Student: The target is N-acetylmannosamine kinase from Streptococcus agalactiae, possibly just one domain of it: MTRTVAIDIGGTMIKHGIVDNLGCIVEASELATEAYKGGPGILQKVCQIIDNYLAEGSIDGIAISSAGMVDPDEGVRQEVVL

The starting binder is an antibody Fv: VH: EVKLEESGGGLVQPGGSMKLSCAASGFPIKFTNIDWVRQSPEKGLEWVAEIGPALMGYAIHYAESVKGRFTVSRDDSKSSVYLQMNSLRAEDTGIYYCSGISGRYWGQGTLVTVSA VL: QVVLTQSPGIMSASPGEKVTITCSASSSVDDMYWFQQKPGTSPKLWIYSTSNLASGVPARFRGSGSGTSYSLTISRMEAEDAATYYCQQTDSYPYTFGGGTKLEIK

Structure prediction before any mutation:
């Protein structure tokens, strides 16, 4: 059974969880995006989420999607799978 | 089993250089920040530097007291992080730890003594 | 630049006593982390994100606080709780630690 961390960065909430190789959601939670903290602040939250899952067990991959956040310097939407 | 292990400490004269290593096993360091923290009787615990994973663009931050003298780097293929320390001063003396996964794992520490 | 001031610096408690250790921040932070350290060993994460107990930490420990005022409480002191406790903020760089509270058993 694989453990993939799935993170969905929304404008208001960051939703995250663990998905197995059958597509079943094993864990799910959310926290505020706090978009006023900017891209670096949001990425810090993402790293913290990943660290919390790493503390529970090994991770086979990470999948991230965003809801079109706008960074004045970059302004990108991106899906990252390892 | 998750393990971090520091190495490379020893005795060095003021103005000298030293490179510390932090080897990780039992977890993929490529997903997490790794921090260097030092400890001395005089100053207690003092954060030194952090290097981020690829997700963070390998972002690096330093304590003001070491900026310009210390360089942190990582080699995820070797599950290792390094701290190059240059222009060492007496106040850099201490036990140096690496720490990962938001402080959940610490190595045993390696002693650095800067003395004439 | 956030200075963390721990109080008291040293204290003693008898078995079964309630213990409270405080950590005051020079400016508001979102969360506080606590580490336990015994002589000759590395620090161990004890409480993360203000109120969550790290793996293996006994339920008698509690973390609380917000803004500039945070605390670690032991509901009933046990001999194994004798250690030095450090608070840490990671809200802004540079990350900073408190000066530590040495907790001794009577």
């Amino acid at each position: 059974m694989t453990r993939t961390v799935a993170i969905d960065i929304g404008g208001t909430m960051i939703k995250h969880g663990i998905v197995d190789n059958l597509g079943c959601i094993v864990e799910a939670s959310e926290l505020a995006t706090e978009a006023y903290k900017g891209g670096p602040g949001i990425l810090q939250k993402v790293c913290q989420i990943i660290d919390n899952y790493l503390a529970e067990g090994s991770i086979d991959g990470i999948a991230i999607s965003s809801a079109g956040m706008v960074d004045p310097d970059e302004g990108v939407r991106q899906e990252v799978v390892l | 089993e998750v393990k971090l292990e520091e190495s490379g400490g020893g005795l060095v004269q003021p103005g000298g250089s030293m490179k510390l290593s932090c080897a990780a096993s039992g977890f993929p360091i490529k997903f997490t920040n790794i921090d260097w923290v030092r400890q001395s009787p005089e100053k207690g615990l003092e954060w030194v530097a952090e290097i981020g994973p690829a997700l963070m663009g390998y972002a690096i931050h330093y304590a003001e007291s070491v900026k310009g003298r210390f360089t942190v780097s990582r080699d995820d293929s070797k599950s290792s992080v390094y701290l190059q320390m240059n222009s060492l001063r007496a106040e850099d003396t201490g036990i140096y730890y690496c720490s990962g996964i938001s402080g959940r794992y610490w190595g045993q520490g390696t002693l650095v003594t800067v003395s004439a | 630049q956030v200075v963390l001031t721990q109080s008291p610096g040293i204290m003693s408690a008898s078995p079964g006593e309630k213990v409270t250790i405080t950590c005051s921040a020079s400016s508001s932070v979102d969360d506080m982390y606590w580490f336990q350290q015994k002589p000759g060993t590395s620090p161990k994460l004890w409480i993360y994100s203000t109120s969550n107990l790290a793996s293996g930490v006994p339920a008698r420990f509690r973390g609380s606080g917000s803004g500039t005022s945070y605390s670690l409480t032991i509901s009933r002191m046990e001999a194994e709780d004798a250690a030095t406790y450090y608070c840490q903020q990671t809200d802004s760089y540079p990350y900073t630690f408190g000066g530590g509270t040495k907790l001794e058993i009577k």

Where do they meet?

Tutor: Mainly along a target helix. Binder residues carry H: for heavy or L: for light, numbered sequentially along each chain; target residues have no prefix. In CDR-H3, H:Ser102 hydrogen-bonds to Gln48 and Asp51, H:Arg104 bonds to Asn52, and H:Ile101 lies against the helix. H:Thr32 in CDR-H1 also bonds to Asp51, while H:Phe31 and CDR-H2's H:Leu55 reach hydrophobic residues on the target's strands. All structures and effects on binding here are computed, not measured, and reflect how a structure prediction model judges the interface.

Student: What does H:Asn33Ser/H:Ser102Tyr/L:Tyr33Phe do?

Tutor: Predicted affinity falls steeply, and no reliable pose emerges. H:Asn33 and L:Tyr33 only graze Cys47 and Gln48, respectively, whereas H:Ser102 sits close enough to bond to Asp51 through its backbone too. Tyrosine may be too bulky there, though the three mutations are not separated.

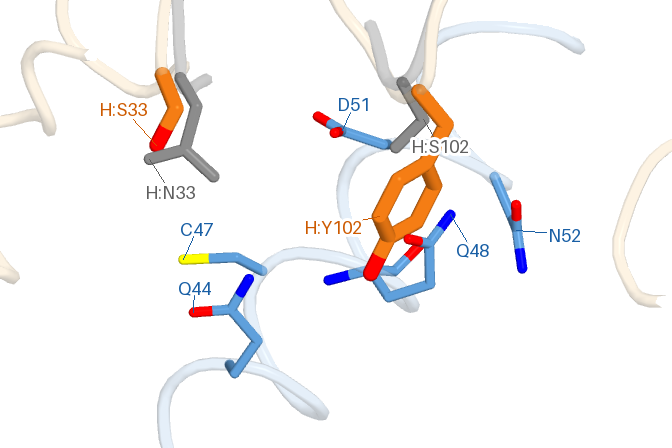
H:Ser102Tyr/H:Asn33Ser overlaid on the earlier pose, with old side chains gray, new ones orange, and target residues including Cys47, Gln48 and Asp51 blue. Throughout, dashed lines are the polar contacts of just the one model drawn; the text goes by what most predictions agree on, which may be fewer bonds.

Student: And H:Pro53Ala/H:Ile101Tyr/H:Arg104Asn?

Tutor: It scores far below the start and cannot be placed with confidence. H:Pro53 only brushes Cys47, but H:Ile101 covers Asp51, Leu54 and Ala55, and H:Arg104 reaches Asn52 and Ala55. Tyrosine could crowd the helix, and asparagine may fall short of it.

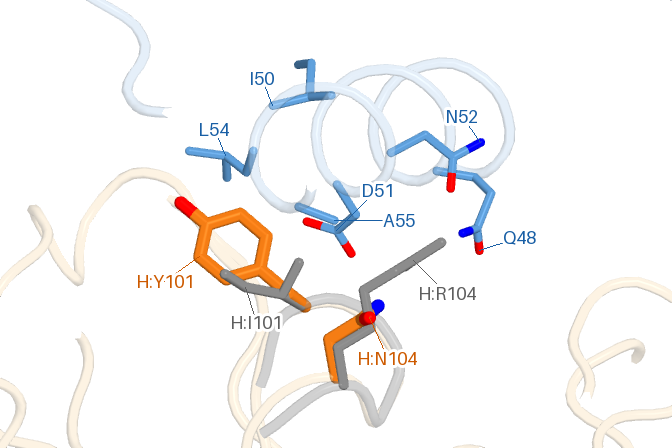
H:Ile101Tyr/H:Arg104Asn overlaid on the earlier pose, near target Asp51, Asn52, Leu54 and Ala55.

Student: How about H:Thr32Val/L:Asp31Ser?

Tutor: The score is essentially unchanged, so the start remains the running best. Valine keeps threonine's shape without its hydroxyl, giving up the Asp51 hydrogen bond and only skimming Asp51 and Leu54. Neither residue at L:31 makes steady contact. Elsewhere, H:Ile101 loses Ala55, H:Leu55 gains Leu43 and Val46, and L:Asp30 is no longer near the like-charged Glu34. Gains and losses may cancel.

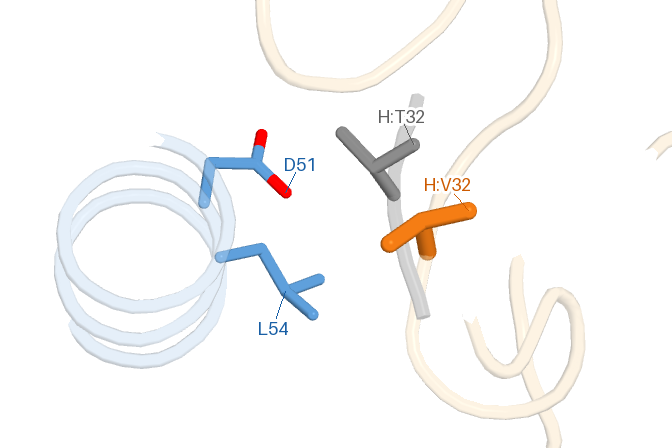
H:Thr32Val beside target Asp51 and Leu54.

Student: What happens with H:Arg104Tyr/L:Tyr48Arg?

Tutor: It is far inferior by the score, with no dependable pose. H:Arg104 bonds to Asn52, which the framework residue L:Tyr48 just touches. Exchanging their side-chain types keeps the net charge, so placement probably matters: a rigid ring may not reproduce arginine's flexible reach.

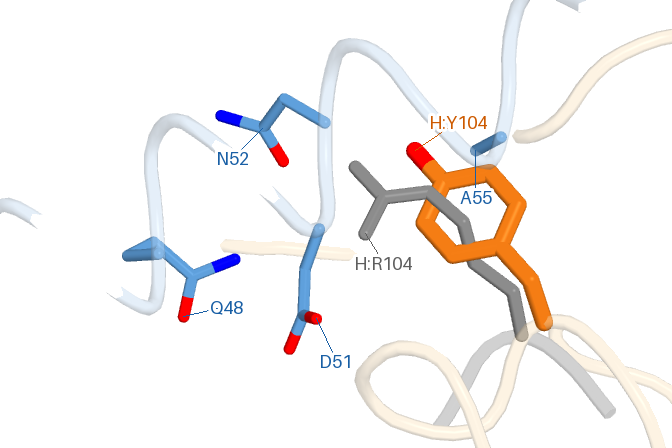
H:Arg104Tyr near target Gln48, Asp51, Asn52 and Ala55.

Student: And H:Pro28Leu/H:Ser102Lys/L:Asp30Leu?

Tutor: Predicted affinity drops sharply, leaving the new contacts uncertain. H:Pro28 has no steady contact to lose, but leucine at L:30 cannot keep aspartate's salt bridge to Lys37, even if it relieves repulsion from Glu34. Lysine at H:102 complements Asp51 in charge, yet may be too long for serine's place.

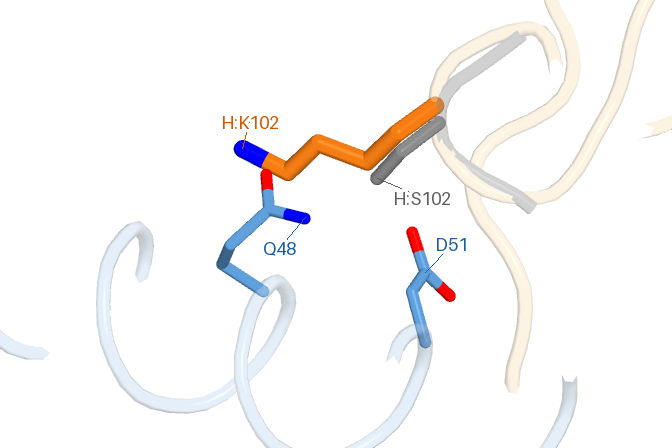
H:Ser102Lys overlaid on the earlier pose, beside target Gln48 and Asp51.

Student: What about H:Pro28Ala/H:Lys30Arg/H:Met56Ala?

Tutor: This variant scores far below the start and has no trustworthy pose. Originally H:Lys30 rests on Leu82, and H:Met56 on Leu43 and Cys47. Alanine removes most of methionine's hydrophobic surface, and losing proline might loosen CDR-H1, but this result alone cannot assign blame.

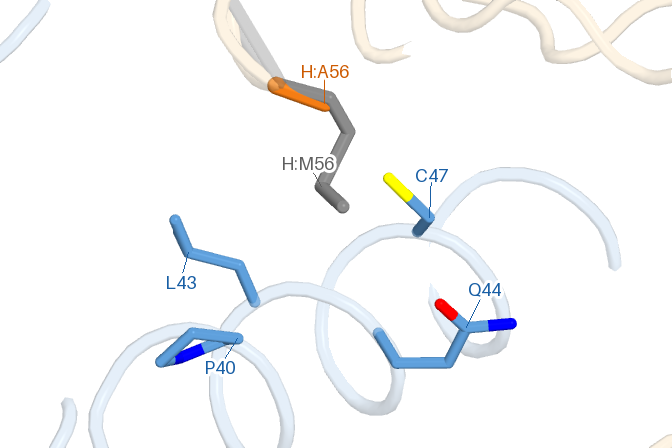
H:Met56Ala overlaid on the earlier pose, near target Pro40, Leu43, Gln44 and Cys47.

Student: And H:Lys30Arg/H:Met56Ala/H:Gly103Ser?

Tutor: Predicted affinity rises, and this becomes the running best. H:Arg30 leaves Leu82 and grazes Asp60, while H:Ala56 keeps Leu43 but loses Cys47. H:Phe31 gains packing against Asp60 and Gly61, and L:Tyr95 loses its hydrogen bond to Gln44. The unfavorable pairing of L:Asp30 with Glu34 also disappears.

Two mutations are shared with the previous variant, so the difference lies in keeping H:Pro28, adding H:Ser103, or both. Neither glycine nor serine at H:103 makes steady contact, which suggests an effect on loop shape.

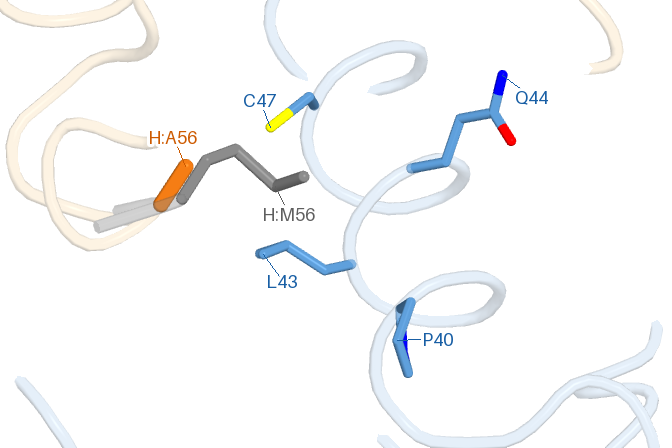
H:Met56Ala near target Pro40, Leu43, Gln44 and Cys47.

Student: On that background, what does H:Leu55Ile/H:Arg104Tyr do?

Tutor: It scores far below the running best, without a convincing pose. H:Leu55 nestles against Leu43 and Ile64, and isoleucine, branching nearer the backbone, may fit differently. However, H:Arg104Tyr again removes the arginine that bonds to Asn52, which could be enough by itself.

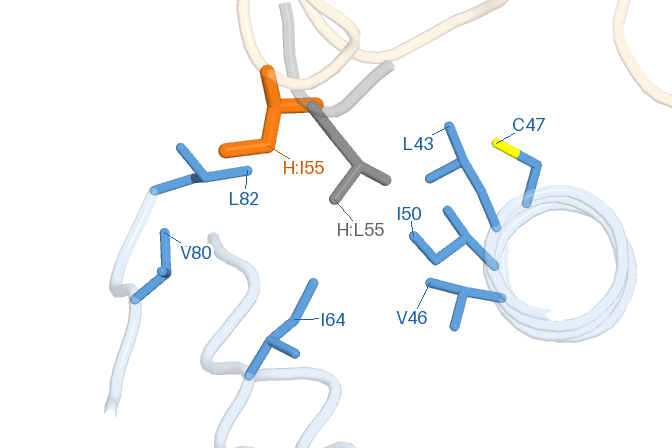
H:Leu55Ile overlaid on the earlier pose, among target Leu43, Val46, Ile64 and Leu82.

Student: How does H:Pro28Arg/H:Ser102Arg fare?

Tutor: There is a large fall in predicted affinity, and the placement is unreliable. In the running best, H:Pro28 lies against Leu54 and H:Ser102 retains its bonds to Gln48 and Asp51. As with lysine, a positive charge near Asp51 seems no substitute for a compact hydroxyl, although both variants also lose the proline.

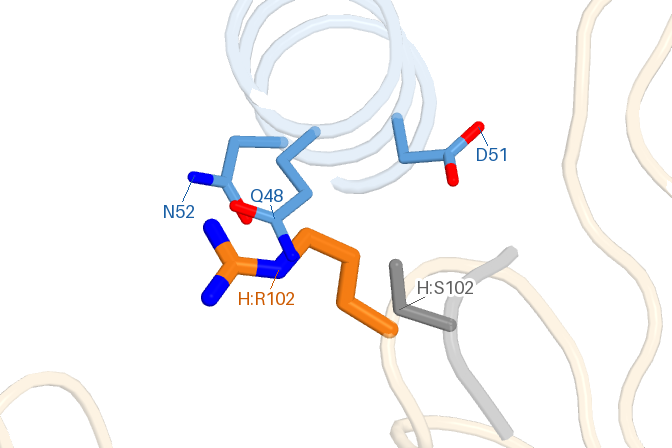
H:Ser102Arg beside target Gln48, Asp51 and Asn52.

Student: And H:Thr32Leu/H:Ile101Leu/L:Asp91Val?

Tutor: By the score it is much inferior, and its pose is unresolved. Leucine at H:32 cannot hydrogen-bond to Asp51 and is larger than the valine tolerated earlier. Leucine at H:101 reshapes the surface meeting Asp51, Leu54 and Ala55. Either could disturb the fit, whereas L:Asp91 has only a glancing contact with Gln44 to lose.

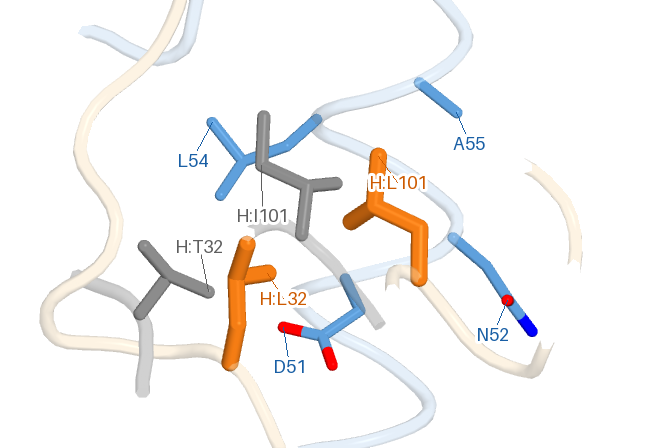
H:Ile101Leu/H:Thr32Leu near target Asp51, Asn52, Leu54 and Ala55.

Student: What about H:Asn33Gln/H:Ala54Ile?

Tutor: It scores above the running best and replaces it. H:Ala54 has no steady contact, but isoleucine there reaches Leu82, pairing two hydrophobic side chains. H:Gln33 gives up asparagine's faint touch on Cys47. Packing is also lost between H:Pro28 and Leu54, H:Phe31 and Asp60, and H:Ala56 and Leu43. The Leu82 contact is a plausible source of the gain, though neither mutation appears alone.

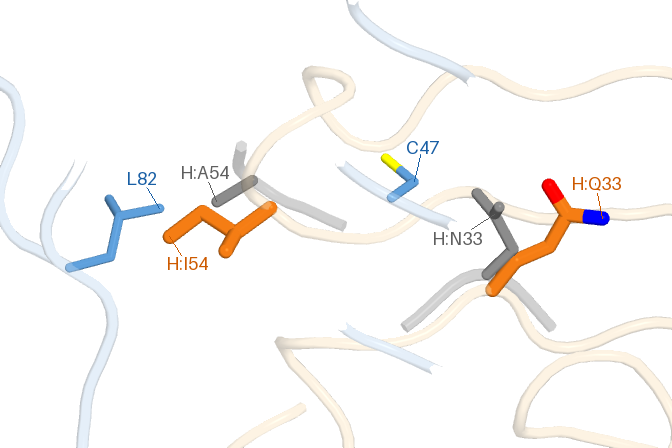
H:Ala54Ile/H:Asn33Gln near target Cys47 and Leu82.

Student: And H:Ala56Ser/H:Ser102Asn/H:Arg104Phe?

Tutor: Predicted affinity falls a long way, with no clear binding pose. H:Ala56 now only brushes Leu43, so the CDR-H3 mutations are likelier causes. Asparagine is polar but may not match serine's geometry at Gln48 and Asp51, and phenylalanine's ring cannot supply the hydrogen bond to Asn52.

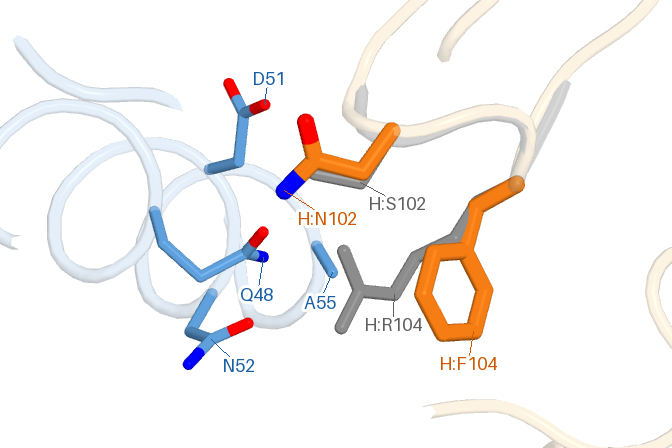
H:Ser102Asn/H:Arg104Phe overlaid on the earlier pose, near target Gln48, Asp51, Asn52 and Ala55.

Student: What comes of H:Phe27Tyr/H:Arg30His/H:Ile54Leu?

Tutor: It scores far below the running best. H:Phe27 lightly touches Leu54 and Ser58, and tyrosine keeps only Leu54. H:His30 loses the slight Asp60 contact, and H:Leu54 lacks isoleucine's packing against Leu82, suggesting that shape matters as well as hydrophobicity. The unchanged H:Thr32 also loses its bond to Asp51, perhaps because CDR-H1 shifts.

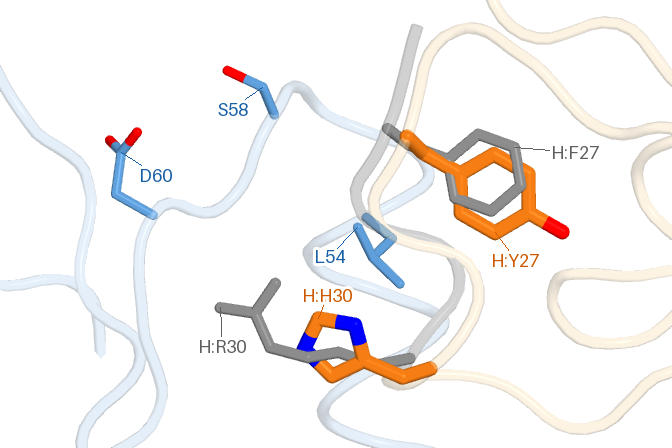
H:Phe27Tyr/H:Arg30His near target Leu54, Ser58 and Asp60.

Student: And H:Phe31Ile/H:Ser102Thr?

Tutor: That pair is far inferior by the score and yields no reliable placement. H:Phe31 spreads across Ile59, Gly61, Ile62 and Leu82, a patch that the smaller isoleucine probably cannot cover. Threonine keeps a hydroxyl at H:102, but its extra methyl may crowd Asp51. Either mutation could be responsible.

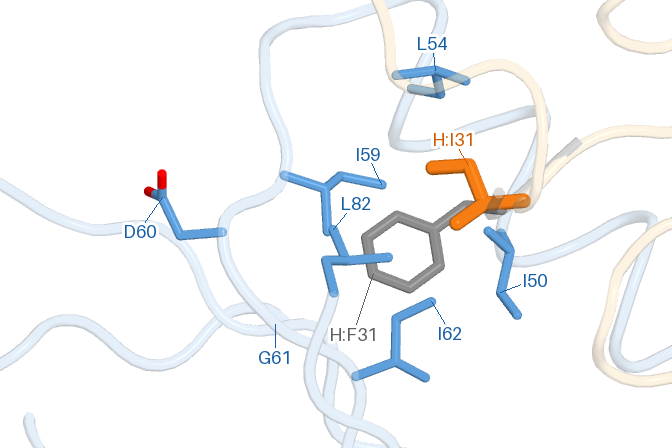
H:Phe31Ile among target Ile59, Gly61, Ile62 and Leu82.

Student: How about H:Phe31Asn/H:Arg104Asn?

Tutor: Predicted affinity falls heavily, and the new contacts cannot be trusted. At H:31, a small polar amide replaces the ring on a largely hydrophobic patch. At H:104, the same amide probably lacks the length to reach Asn52 and lie along Ala55.

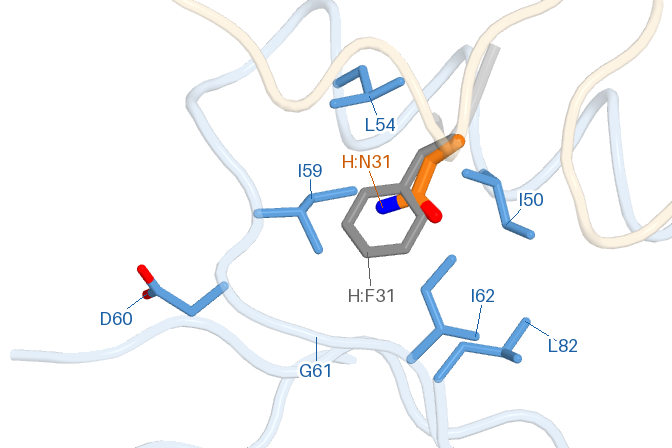
H:Phe31Asn overlaid on the earlier pose, among target Ile59, Gly61, Ile62 and Leu82.

Student: What does H:Phe27Arg/H:Ile54Ser/H:Tyr105Gly do?

Tutor: It scores far below the running best, with its pose in doubt. Serine offers Leu82 little of isoleucine's hydrophobic surface. H:Phe27 only skims Leu54 and Ser58, as H:Tyr105 does Ala55, so any cost of losing those rings may come from weaker support for the binder's own loops.

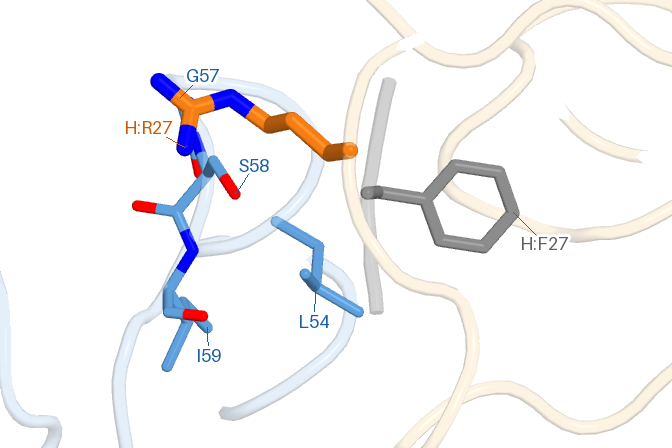
H:Phe27Arg overlaid on the earlier pose, near target Leu54, Gly57, Ser58 and Ile59.

Student: And H:Phe31Lys/H:Ala56Phe?

Tutor: The variant is greatly inferior by the score and finds no dependable pose. Lysine would put a charge where the ring meets Ile59, Ile62 and Leu82, which is usually costly. Phenylalanine at H:56 might crowd Leu43, but methionine fits there in the starting design, so size alone is a doubtful explanation.

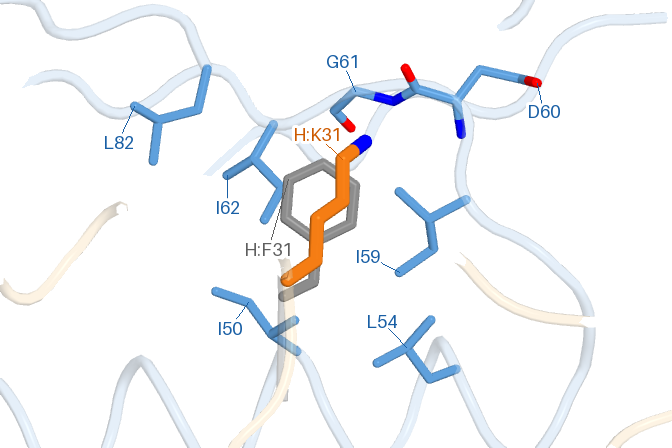
H:Phe31Lys overlaid on the earlier pose, among target Ile59, Gly61, Ile62 and Leu82.

Student: What about H:Phe27Ser/H:Thr32Ser?

Tutor: Predicted affinity falls sharply. H:Ser32 keeps the hydrogen bond to Asp51, while H:Ser27 loses the light contacts with Leu54 and Ser58. H:Phe31 also loses Gly61, and H:Leu55 loses Val46. These modest changes do not fully explain so large a fall; the missing ring or methyl may help organize CDR-H1.

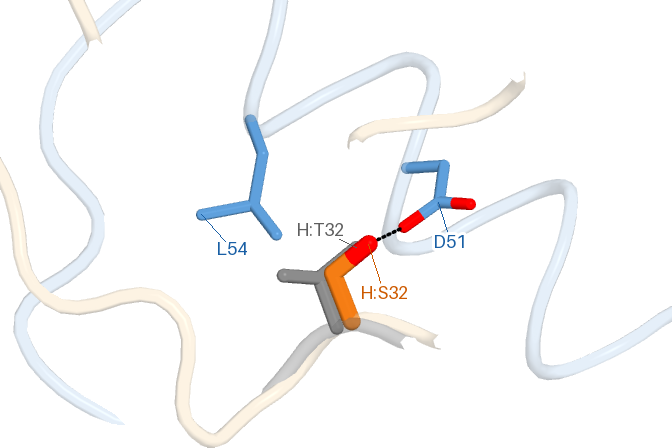
H:Thr32Ser beside target Asp51 and Leu54.

Student: Which design is best overall?

Tutor: The one carrying H:Lys30Arg/H:Asn33Gln/H:Ala54Ile/H:Met56Ala/H:Gly103Ser. It scores far above the start, and its interface is predicted with moderate confidence. Its sequence is: VH: EVKLEESGGGLVQPGGSMKLSCAASGFPIRFTQIDWVRQSPEKGLEWVAEIGPILAGYAIHYAESVKGRFTVSRDDSKSSVYLQMNSLRAEDTGIYYCSGISSRYWGQGTLVTVSA VL: QVVLTQSPGIMSASPGEKVTITCSASSSVDDMYWFQQKPGTSPKLWIYSTSNLASGVPARFRGSGSGTSYSLTISRMEAEDAATYYCQQTDSYPYTFGGGTKLEIK

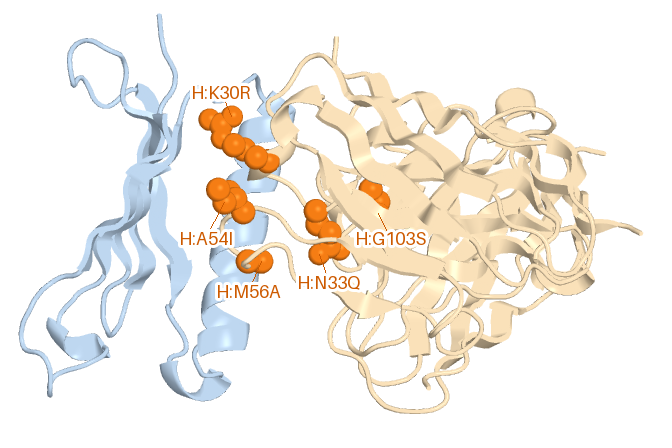
The whole final complex, with the target pale blue, the binder pale orange, and side chains that differ from the start as orange spheres.

Student: What does this target want from a binder?

Tutor: The predictions favor closely fitted hydrogen bonds to the helix, with hydrophobic packing alongside, mainly from the heavy chain. On the helix, that means a small serine at H:102 for Gln48 and Asp51, a long arginine at H:104 for Asn52 and Ala55, and isoleucine at H:101 over Asp51, Leu54 and Ala55. H:Thr32 adds a bond to Asp51, though the similarly shaped valine is tolerated in one variant.

On the neighboring loop and strands, they favor an aromatic ring at H:31 across Ile59, Gly61, Ile62 and Leu82, isoleucine at H:54 against Leu82, and leucine at H:55 bridging Ile64 and Leu82 to the helix's Leu43 and Val46.

They disfavor variants that enlarge H:Ser102, even with a complementary charge, or replace H:Phe31 or H:Arg104. H:Phe27 and H:Pro28 also seem worth keeping despite their sparse contacts. Because every variant combines mutations, each of these preferences remains an inference.